Q: The target is the SXP/RAL-2 family protein Ani s 5-like cation-binding domain-containing protein from Pristionchus.

Target sequence: MFACFPSVSDLDDDVEIAPLFIQKMTDEERKAFDGIFWNPNLDDADKQAKINKVADAFKDAAQIADFKKWKAEQEAAKKAYEDRVAKLSPAVKTQYDKLISLRREAEKIRYNLSPEAREELGDLIR

Starting minibinder: GEELRRYAIDFLRALRDKDIGRAREYLRKIRDRVDDPEDLDYVERLEEALDRYEGYPEGAEEYLRWKALFEAIRIMKELLRRKAQ

In silico complex, binder last:
Amino acid sequence: MFACFPSVSDLDDDVEIAPLFIQKMTDEERKAFDGIFWNPNLDDADKQAKINKVADAFKDAAQIADFKKWKAEQEAAKKAYEDRVAKLSPAVKTQYDKLISLRREAEKIRYNLSPEAREELGDLIR
Amino acid sequence: GEELRRYAIDFLRALRDKDIGRAREYLRKIRDRVDDPEDLDYVERLEEALDRYEGYPEGAEEYLRWKALFEAIRIMKELLRRKAQ
Repeated sequence: MFACFPSVSDLDDDVEIAPLFIQKMTDEERKAFDGIFWNPNLDDADKQAKINKVADAFKDAAQIADFKKWKAEQEAAKKAYEDRVAKLSPAVKTQYDKLISLRREAEKIRYNLSPEAREELGDLIR
Repeated sequence: GEELRRYAIDFLRALRDKDIGRAREYLRKIRDRVDDPEDLDYVERLEEALDRYEGYPEGAEEYLRWKALFEAIRIMKELLRRKAQ
């Protein structure tokens, strides 16, 4: 099951949570984006390349500008994170990399659960 | 009644802005106004989702941060739907 960007439009005040470029997507573009963004089987480089391809279809100037802003913010955050990891001592970095790898494997398992398995597991997996 | 709803909206606005400190502030206001153990369980689950969000370093795996945010939004909507009855 894929997560979707939620809306709060059924509340008294309409609060738009999703970035503008996502709000302006067609249903087909949104489906493609969600299939890429939430997929733990794609590494970051693969996700970025595939998301850029979805964005090639954008025609609205505000949408394009918002996407470029979002992308720049993501790239800056990623670089800052990588710089922090690069400063770890080798032994600690080895342990950290193992922790991250285990987290990714767990996310892949959760992502691939069938609806039937999710139902059987219930609140064992919150 | 309507005060709780306003805090919930303010919580969601804080999440939109990724201002977790402000989101926690509104969640505390909600906690102070609910007494039912089931309502308190929703609050605890919301706190756990915020903890998960902050537990993922910015820039690492952004989809996990968004997943934690969406879980918090879903739980808050569920609490509000429950209280509307």

A: All structures and effects on binding here are computed, not measured, and may be mistaken.

Q: What does A60L/W66Y do to the starting binder?

A: The modelled interface deteriorates, so the starting design remains the parent. In the binder's loop, Leu60 touches target Tyr81 just as alanine does. On helix 4, Trp66 lies against the target's Phe5, Pro19, Phe37 and Trp38, whereas tyrosine misses Pro19. The smaller ring may cover this hydrophobic patch less well, though either mutation could be responsible.

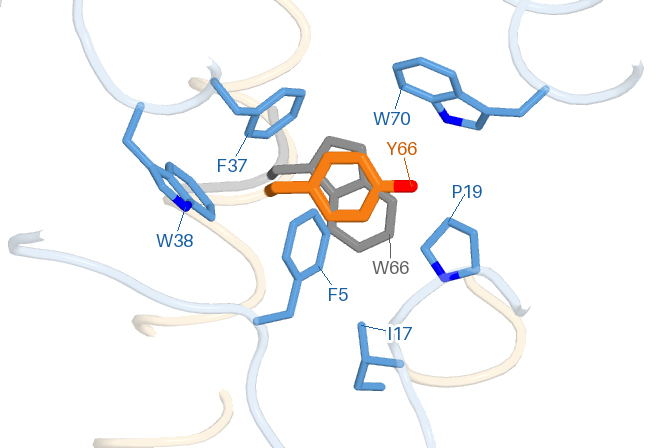
W66Y near target Phe5, Pro19, Phe37 and Trp38, with the old side chain gray, the new one orange and target residues blue. These views use one predicted model apiece and draw its polar contacts as dashes; the text counts only contacts that most of the models share.

Q: How does R6Y/G59V fare?

A: It is far less likely to bind, by the model, which finds no reliable placement for it. In the parent, Arg6 on helix 1 has no lasting target contact, while the loop's Gly59 grazes target Ala77, Lys78 and Tyr81. A branched valine might crowd that spot or strain the loop.

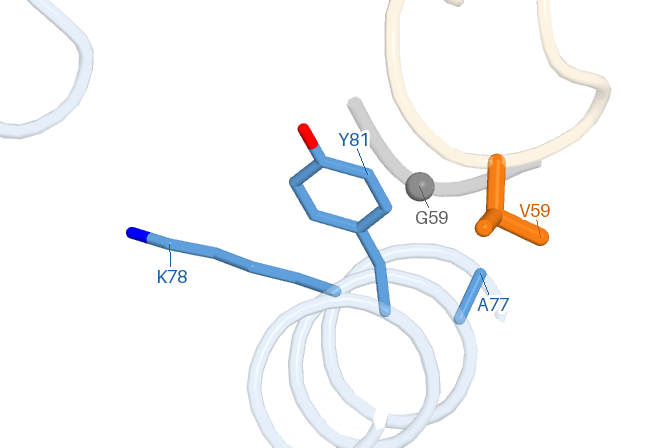
G59V with target Ala77, Lys78 and Tyr81.

Q: And G59L/K67E?

A: Predicted affinity is much lower, and the binding position is uncertain. Besides adding bulk at the binder's glycine, this mutant replaces Lys67 on helix 4, which forms a salt bridge with target Glu107. A glutamate there would face a like charge, so both mutations are plausible causes.

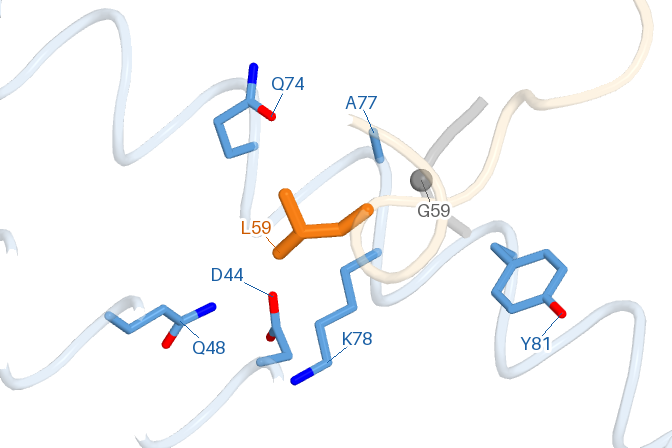
G59L laid onto the parent's pose, near target Ala77, Lys78 and Tyr81.

Q: What comes of R13A/Y56E?

A: The mutant performs about like the parent in silico and is not kept. Shortening Arg13 on helix 1 leaves only a faint touch on target Val15. In the binder's loop, Glu56 replaces tyrosine's packing against target Arg103 with a salt bridge, while binder Glu61 loses its own bridge to that arginine. The gains and losses may cancel.

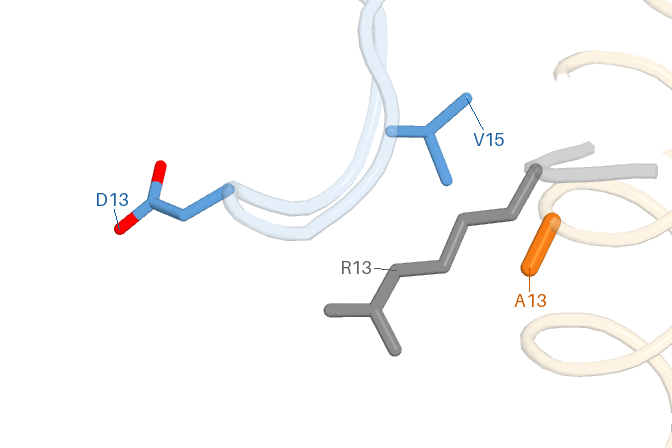
R13A with target Asp13 and Val15.

Q: What about G59S/E71Q?

A: This pair is expected to hurt badly, and no convincing complex emerges. Binder Glu71, on helix 4, has no stable target contact to lose, and serine is a small addition. With valine, leucine and serine all accompanying the same result, the binder's loop probably needs glycine's size or backbone freedom at 59, although each comes with another mutation.

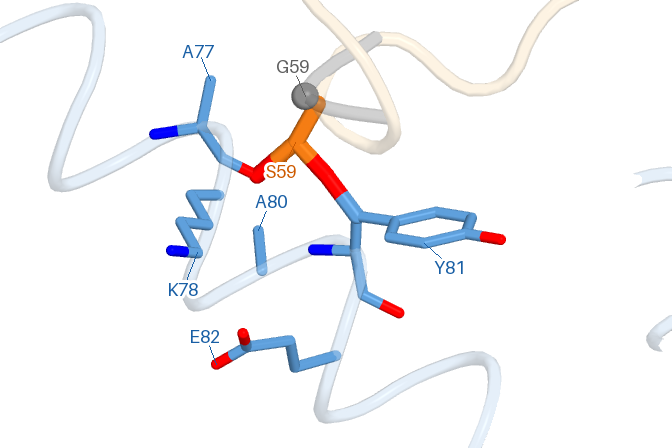
G59S with target Ala77, Lys78 and Tyr81.

Q: How does Y63Q/L64R, on helix 4, compare?

A: It underperforms the parent in silico. Binder Tyr63 rests on target Phe37, Trp38 and Pro40, and glutamine keeps only Phe37. Binder Leu64 lies along target Arg103 and Glu107. Arginine there pairs with Glu107, but it also brings a positive charge near target Arg104, and binder Lys67 loses its bridge. The new ion pair seems merely to displace an existing one.

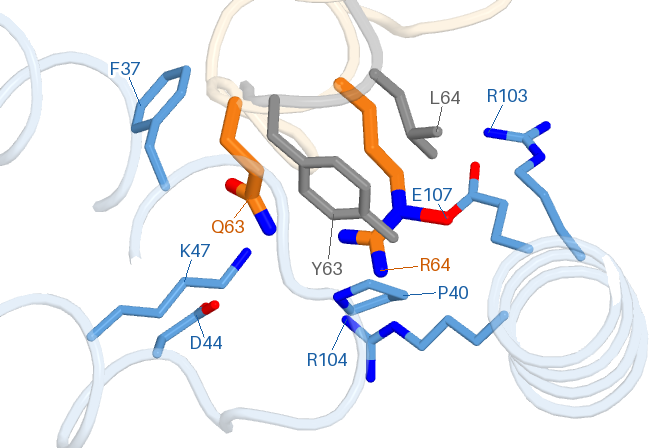
Y63Q/L64R with target Phe37, Pro40, Arg103, Arg104 and Glu107.

Q: What happens with A60Y/E61V in the loop?

A: The modelled interface deteriorates sharply. Binder Tyr60 keeps alanine's contact with target Tyr81 and also reaches Ile100. However, Val61 has no persistent contact, where the parent's glutamate forms salt bridges with target Arg103 and Arg104. Leaving these arginines without their acidic partner is the likelier cause.

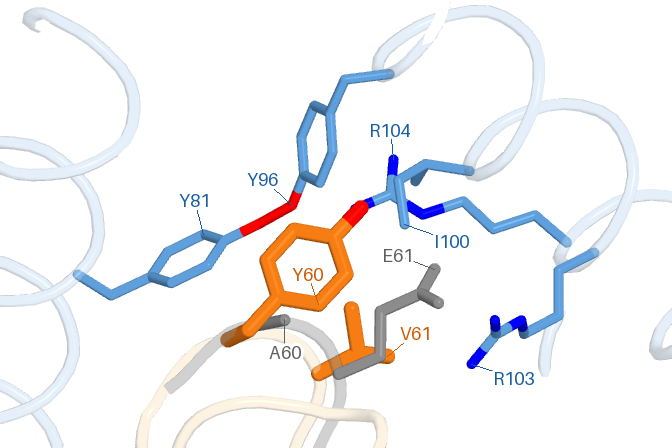
A60Y/E61V with target Tyr81, Ile100, Arg103 and Arg104.

Q: And E58A/Y63V?

A: Predicted affinity is lower. The loop's Glu58 leans on target Ala77, which alanine only brushes. Binder Val63 holds target Phe37 and Trp38 but not Pro40. Elsewhere, binder Asp41 and Arg45 let go of target Arg126, and binder Tyr56 leaves target Arg103, so the cost may be spread over several sites.

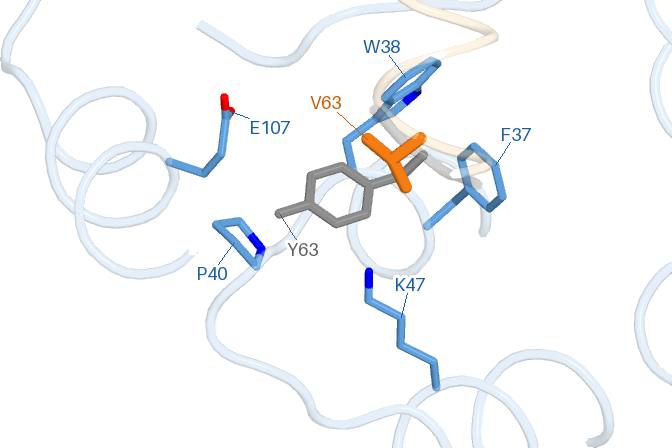
Y63V with target Phe37, Trp38 and Pro40.

Q: What does F70L/K77R do on helix 4?

A: The modelled interface improves, and this mutant becomes the parent. Binder Leu70 gives up phenylalanine's contact with target Cys4 but retains Phe5, Pro6 and Trp38, so an aliphatic side chain appears sufficient here. Binder Lys77 hydrogen-bonds to the backbone of target Ser7, whereas the longer arginine bonds to the backbone of Asp10 and touches Leu11. Binder Leu12 also meets target Val15. Better fit or longer reach could explain the gain, and neither mutation is tested alone.

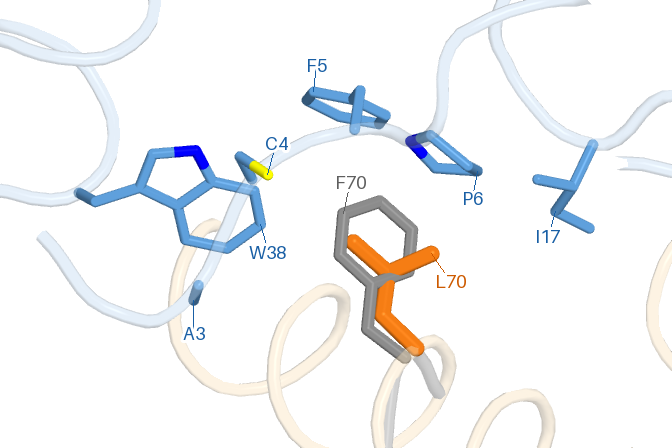
F70L with target Cys4, Phe5, Pro6 and Trp38.

Q: How does E62K/L64F fare on that parent?

A: It is much less likely to bind, by the model, and has no trustworthy pose. In the parent, Glu62 on helix 4 touches target Gln74, and Leu64 fits against target Arg103 and Glu107. Reversing the charge could be disruptive, as could forcing a rigid ring into leucine's place.

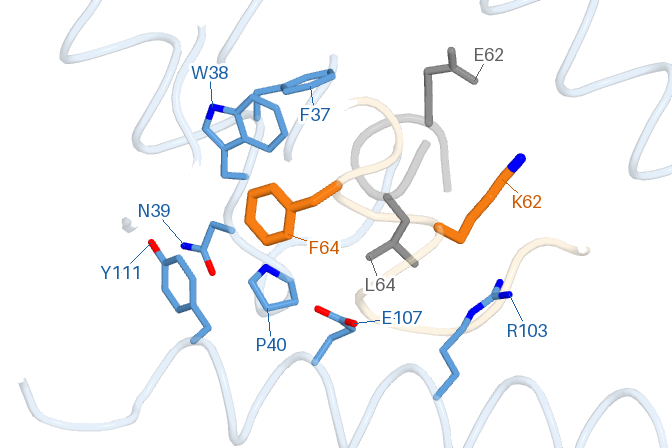
E62K/L64F laid onto the parent's pose, near target Phe37, Trp38, Arg103 and Glu107.

Q: What about E61D/I73V?

A: It outperforms the parent in silico and takes its place, carrying F70L/K77R along. Each side chain loses a carbon while keeping its partners: the loop's Asp61 bridges target Arg103 and Arg104, and Val73 on helix 4 rests on target Ile17. The contacts do not explain the gain, though a shorter acid might hold its bridges with less loss of mobility.

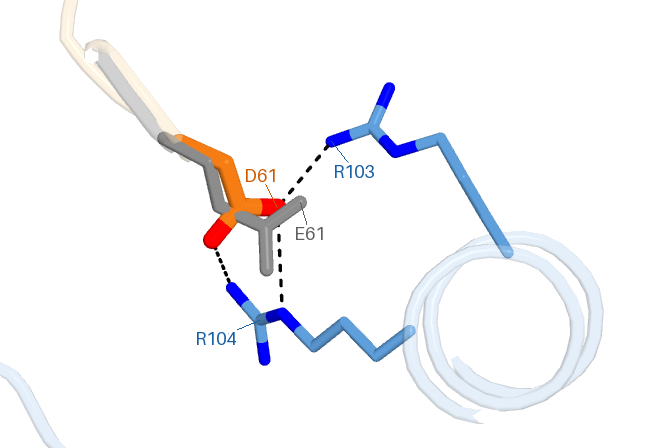
E61D with target Arg103 and Arg104.

Q: And Y56F/E71W?

A: These mutations are expected to hurt, so the parent stays. Binder Phe56 spreads beyond target Arg103 onto Ile100, Arg104 and Glu107, while binder Trp71 finds no lasting partner. Binder Arg5 and Arg52 gain salt bridges, but those from binder Asp61 to target Arg103 and binder Glu48 to target Arg126 disappear. Wider packing need not mean a better predicted fit.

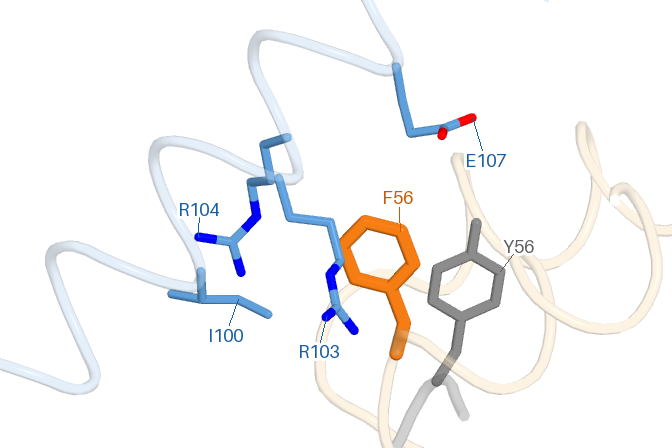
Y56F with target Ile100, Arg103, Arg104 and Glu107.

Q: What comes of R5N/E62L?

A: Predicted affinity is far lower. Position 5 on helix 1 has no steady contact before or after. Binder Glu62 only skims target Gln74, while leucine presses against Gln48 and Gln74. The binder shifts, and its Tyr63 loses target Trp38 and Pro40. A hydrophobic residue at 62 may favor a poorer docking position.

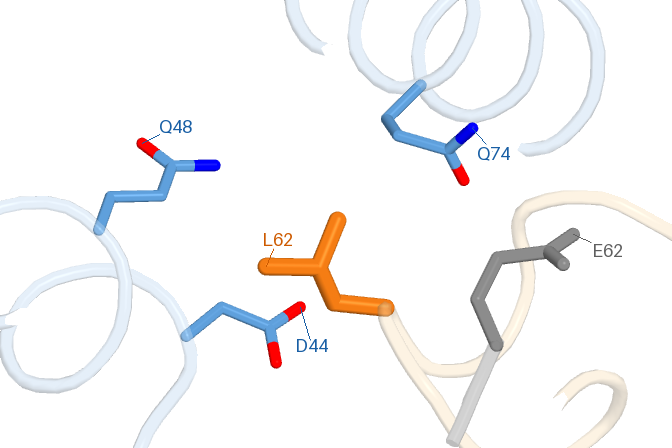
E62L with target Asp44, Gln48 and Gln74.

Q: How does P57W/D61E compare?

A: The mutant underperforms in silico. In the binder's loop, Trp57 adds target Lys78 to proline's contact with Tyr81. The restored Glu61 bridges target Arg104 but not Arg103, and binder Glu48 loses target Arg126. Since glutamate reaches both Arg103 and Arg104 in earlier parents, removing the rigid proline may be altering the loop.

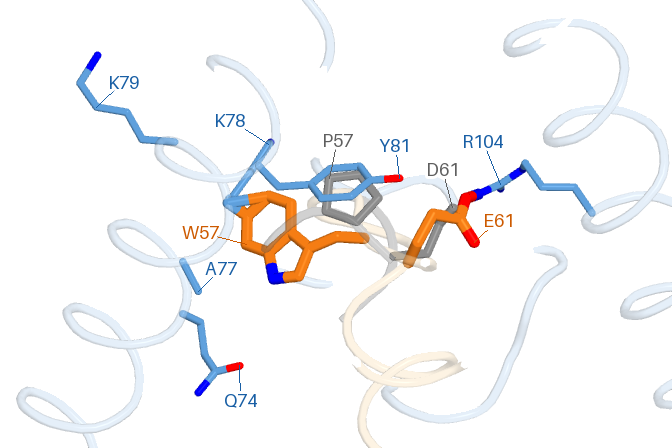
P57W/D61E with target Lys78, Tyr81 and Arg104, with the parent laid onto the new pose.

Q: What does R16Y/Y63N do?

A: The modelled interface deteriorates greatly. On helix 1, Tyr16 keeps arginine's contact with target Glu16 and adds Ile17, but removes a positive charge beside an acidic stretch of the target. Binder Asn63 touches target Phe37 and Trp38 but misses Pro40. Binder Leu12 and Leu64 also lose target Val15 and Arg103, respectively. These changes do not clearly account for so large a drop.

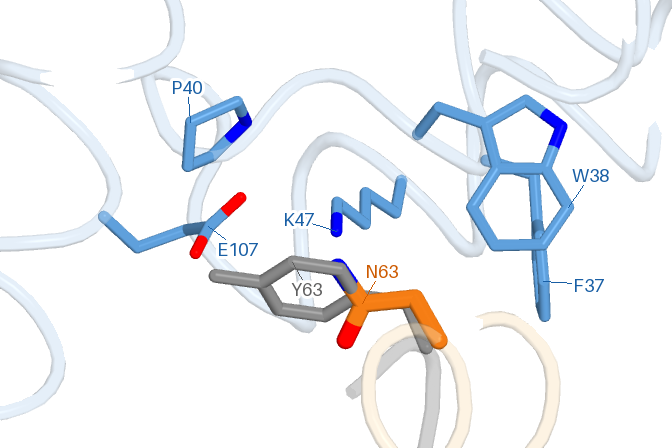
Y63N with target Phe37, Trp38 and Pro40.

Q: And R16M/E62Y?

A: By the model, binding is far less likely. Binder Met16 touches target Glu16 and Ile17, again without arginine's charge. Binder Tyr62 reaches target Phe37 and Trp70, well beyond glutamate's light touch on Gln74. The pose moves, and binder Asp61 loses its bridge to target Arg103. As with leucine, new packing at 62 may draw the binder out of place.

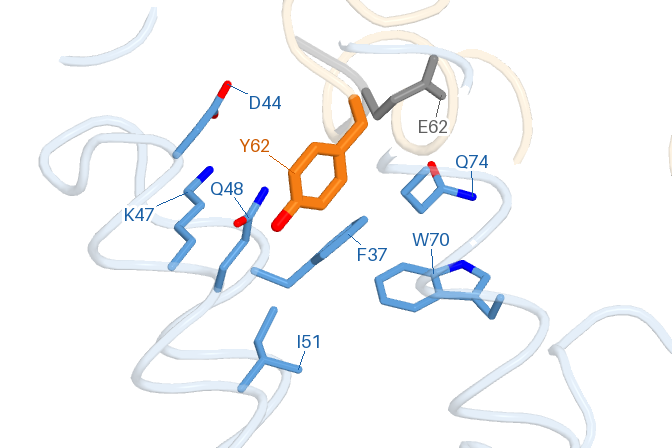
E62Y with target Phe37, Trp70 and Gln74.

Q: What about R45K/Y56Q?

A: Predicted affinity is much lower. On helix 3, lysine at 45 grazes target Arg126 just as arginine does. Binder Gln56 hydrogen-bonds to target Arg103 in place of tyrosine's packing, while binder Asp61 loses that arginine and binder Tyr63 loses target Pro40. The R13A/Y56E mutant drops the corresponding bridge without a net cost, so the size of this effect is unexplained.

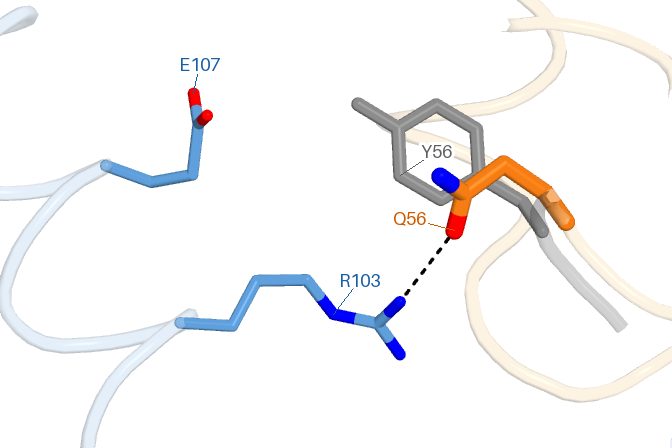
Y56Q with target Arg103 and Glu107.

Q: How does R5K/Y63P fare?

A: The modelled interface is about as good as before, and the parent is retained. Binder Pro63 keeps only target Phe37, but binder Lys5 gains a salt bridge to target Asp13, and the backbone of binder Ala60 hydrogen-bonds to target Arg104. These may offset the lost packing, and proline is often tolerated near the start of a helix. Tyrosine's contacts with target Trp38 and Pro40 therefore look dispensable in some settings.

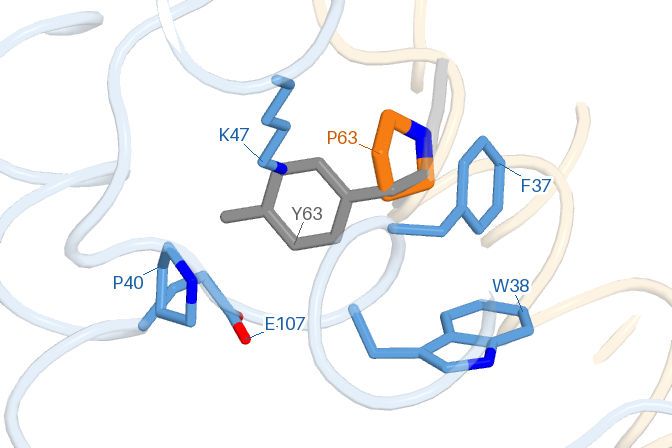
Y63P with target Phe37, Trp38 and Pro40.

Q: What happens with D41G/Y63F?

A: It underperforms in silico and is set aside. Position 41 on helix 3 has no stable contact either way, though glycine can weaken a helix. Binder Phe63 keeps target Phe37 but exchanges Trp38 and Pro40 for Asp44, Lys47, Ile51 and Trp70. The binder shifts, its Trp66 leaves target Trp38, and its Lys67 loses the bridge to target Glu107. Without the hydroxyl, the ring may settle elsewhere at its neighbors' expense.

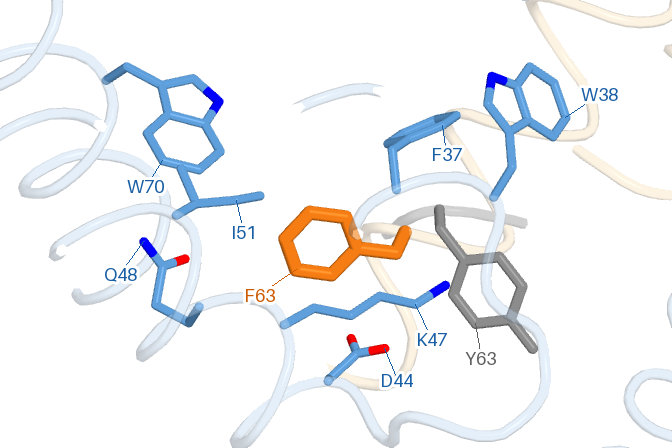
Y63F with target Phe37, Asp44, Lys47, Ile51 and Trp70.

Q: Which design is best overall?

A: The one carrying E61D/F70L/I73V/K77R. Its interface is confidently modelled, and its predicted affinity is far higher than the starting binder's.

Final sequence: GEELRRYAIDFLRALRDKDIGRAREYLRKIRDRVDDPEDLDYVERLEEALDRYEGYPEGADEYLRWKALLEAVRIMRELLRRKAQ

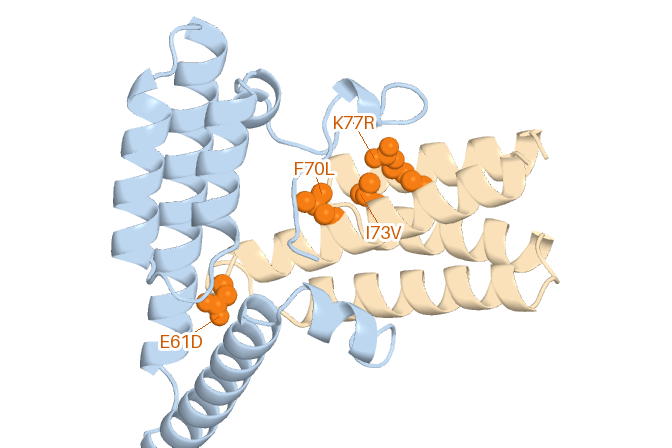
The final complex, with the target pale blue, the binder pale orange and side chains that differ from the start as orange spheres.

Q: What does this target want from a binder?

A: The predictions favor a hydrophobic helix face flanked by matched charges. On the binder, Trp66 and Leu70 cover the target patch around Phe5 and Trp38, Val73 meets target Ile17, and Arg77 reaches the backbone of target Asp10. Binder Tyr63 adds packing on target Phe37, Trp38 and Pro40, and only the mutant with proline there holds level.

At the target's charged helix, the model prefers an acid at binder position 61, aspartate in the best design, facing Arg103 and Arg104. Binder Leu64 packs alongside, and Lys67 pairs with target Glu107. The binder's loop does best with Gly59, with Tyr56 against target Arg103, and with Pro57 and Ala60 against target Tyr81. At the edges, binder Arg16 meets target Glu16 and binder Glu48 pairs with target Arg126.

With the caution that every mutation comes paired with another, the predictions argue against replacing binder Gly59, Glu62 or Arg16, removing the acid at 61, reversing the charge at 67, or enlarging 60 or 64. They favor conservative changes that preserve the pose over extra contacts that displace existing ones.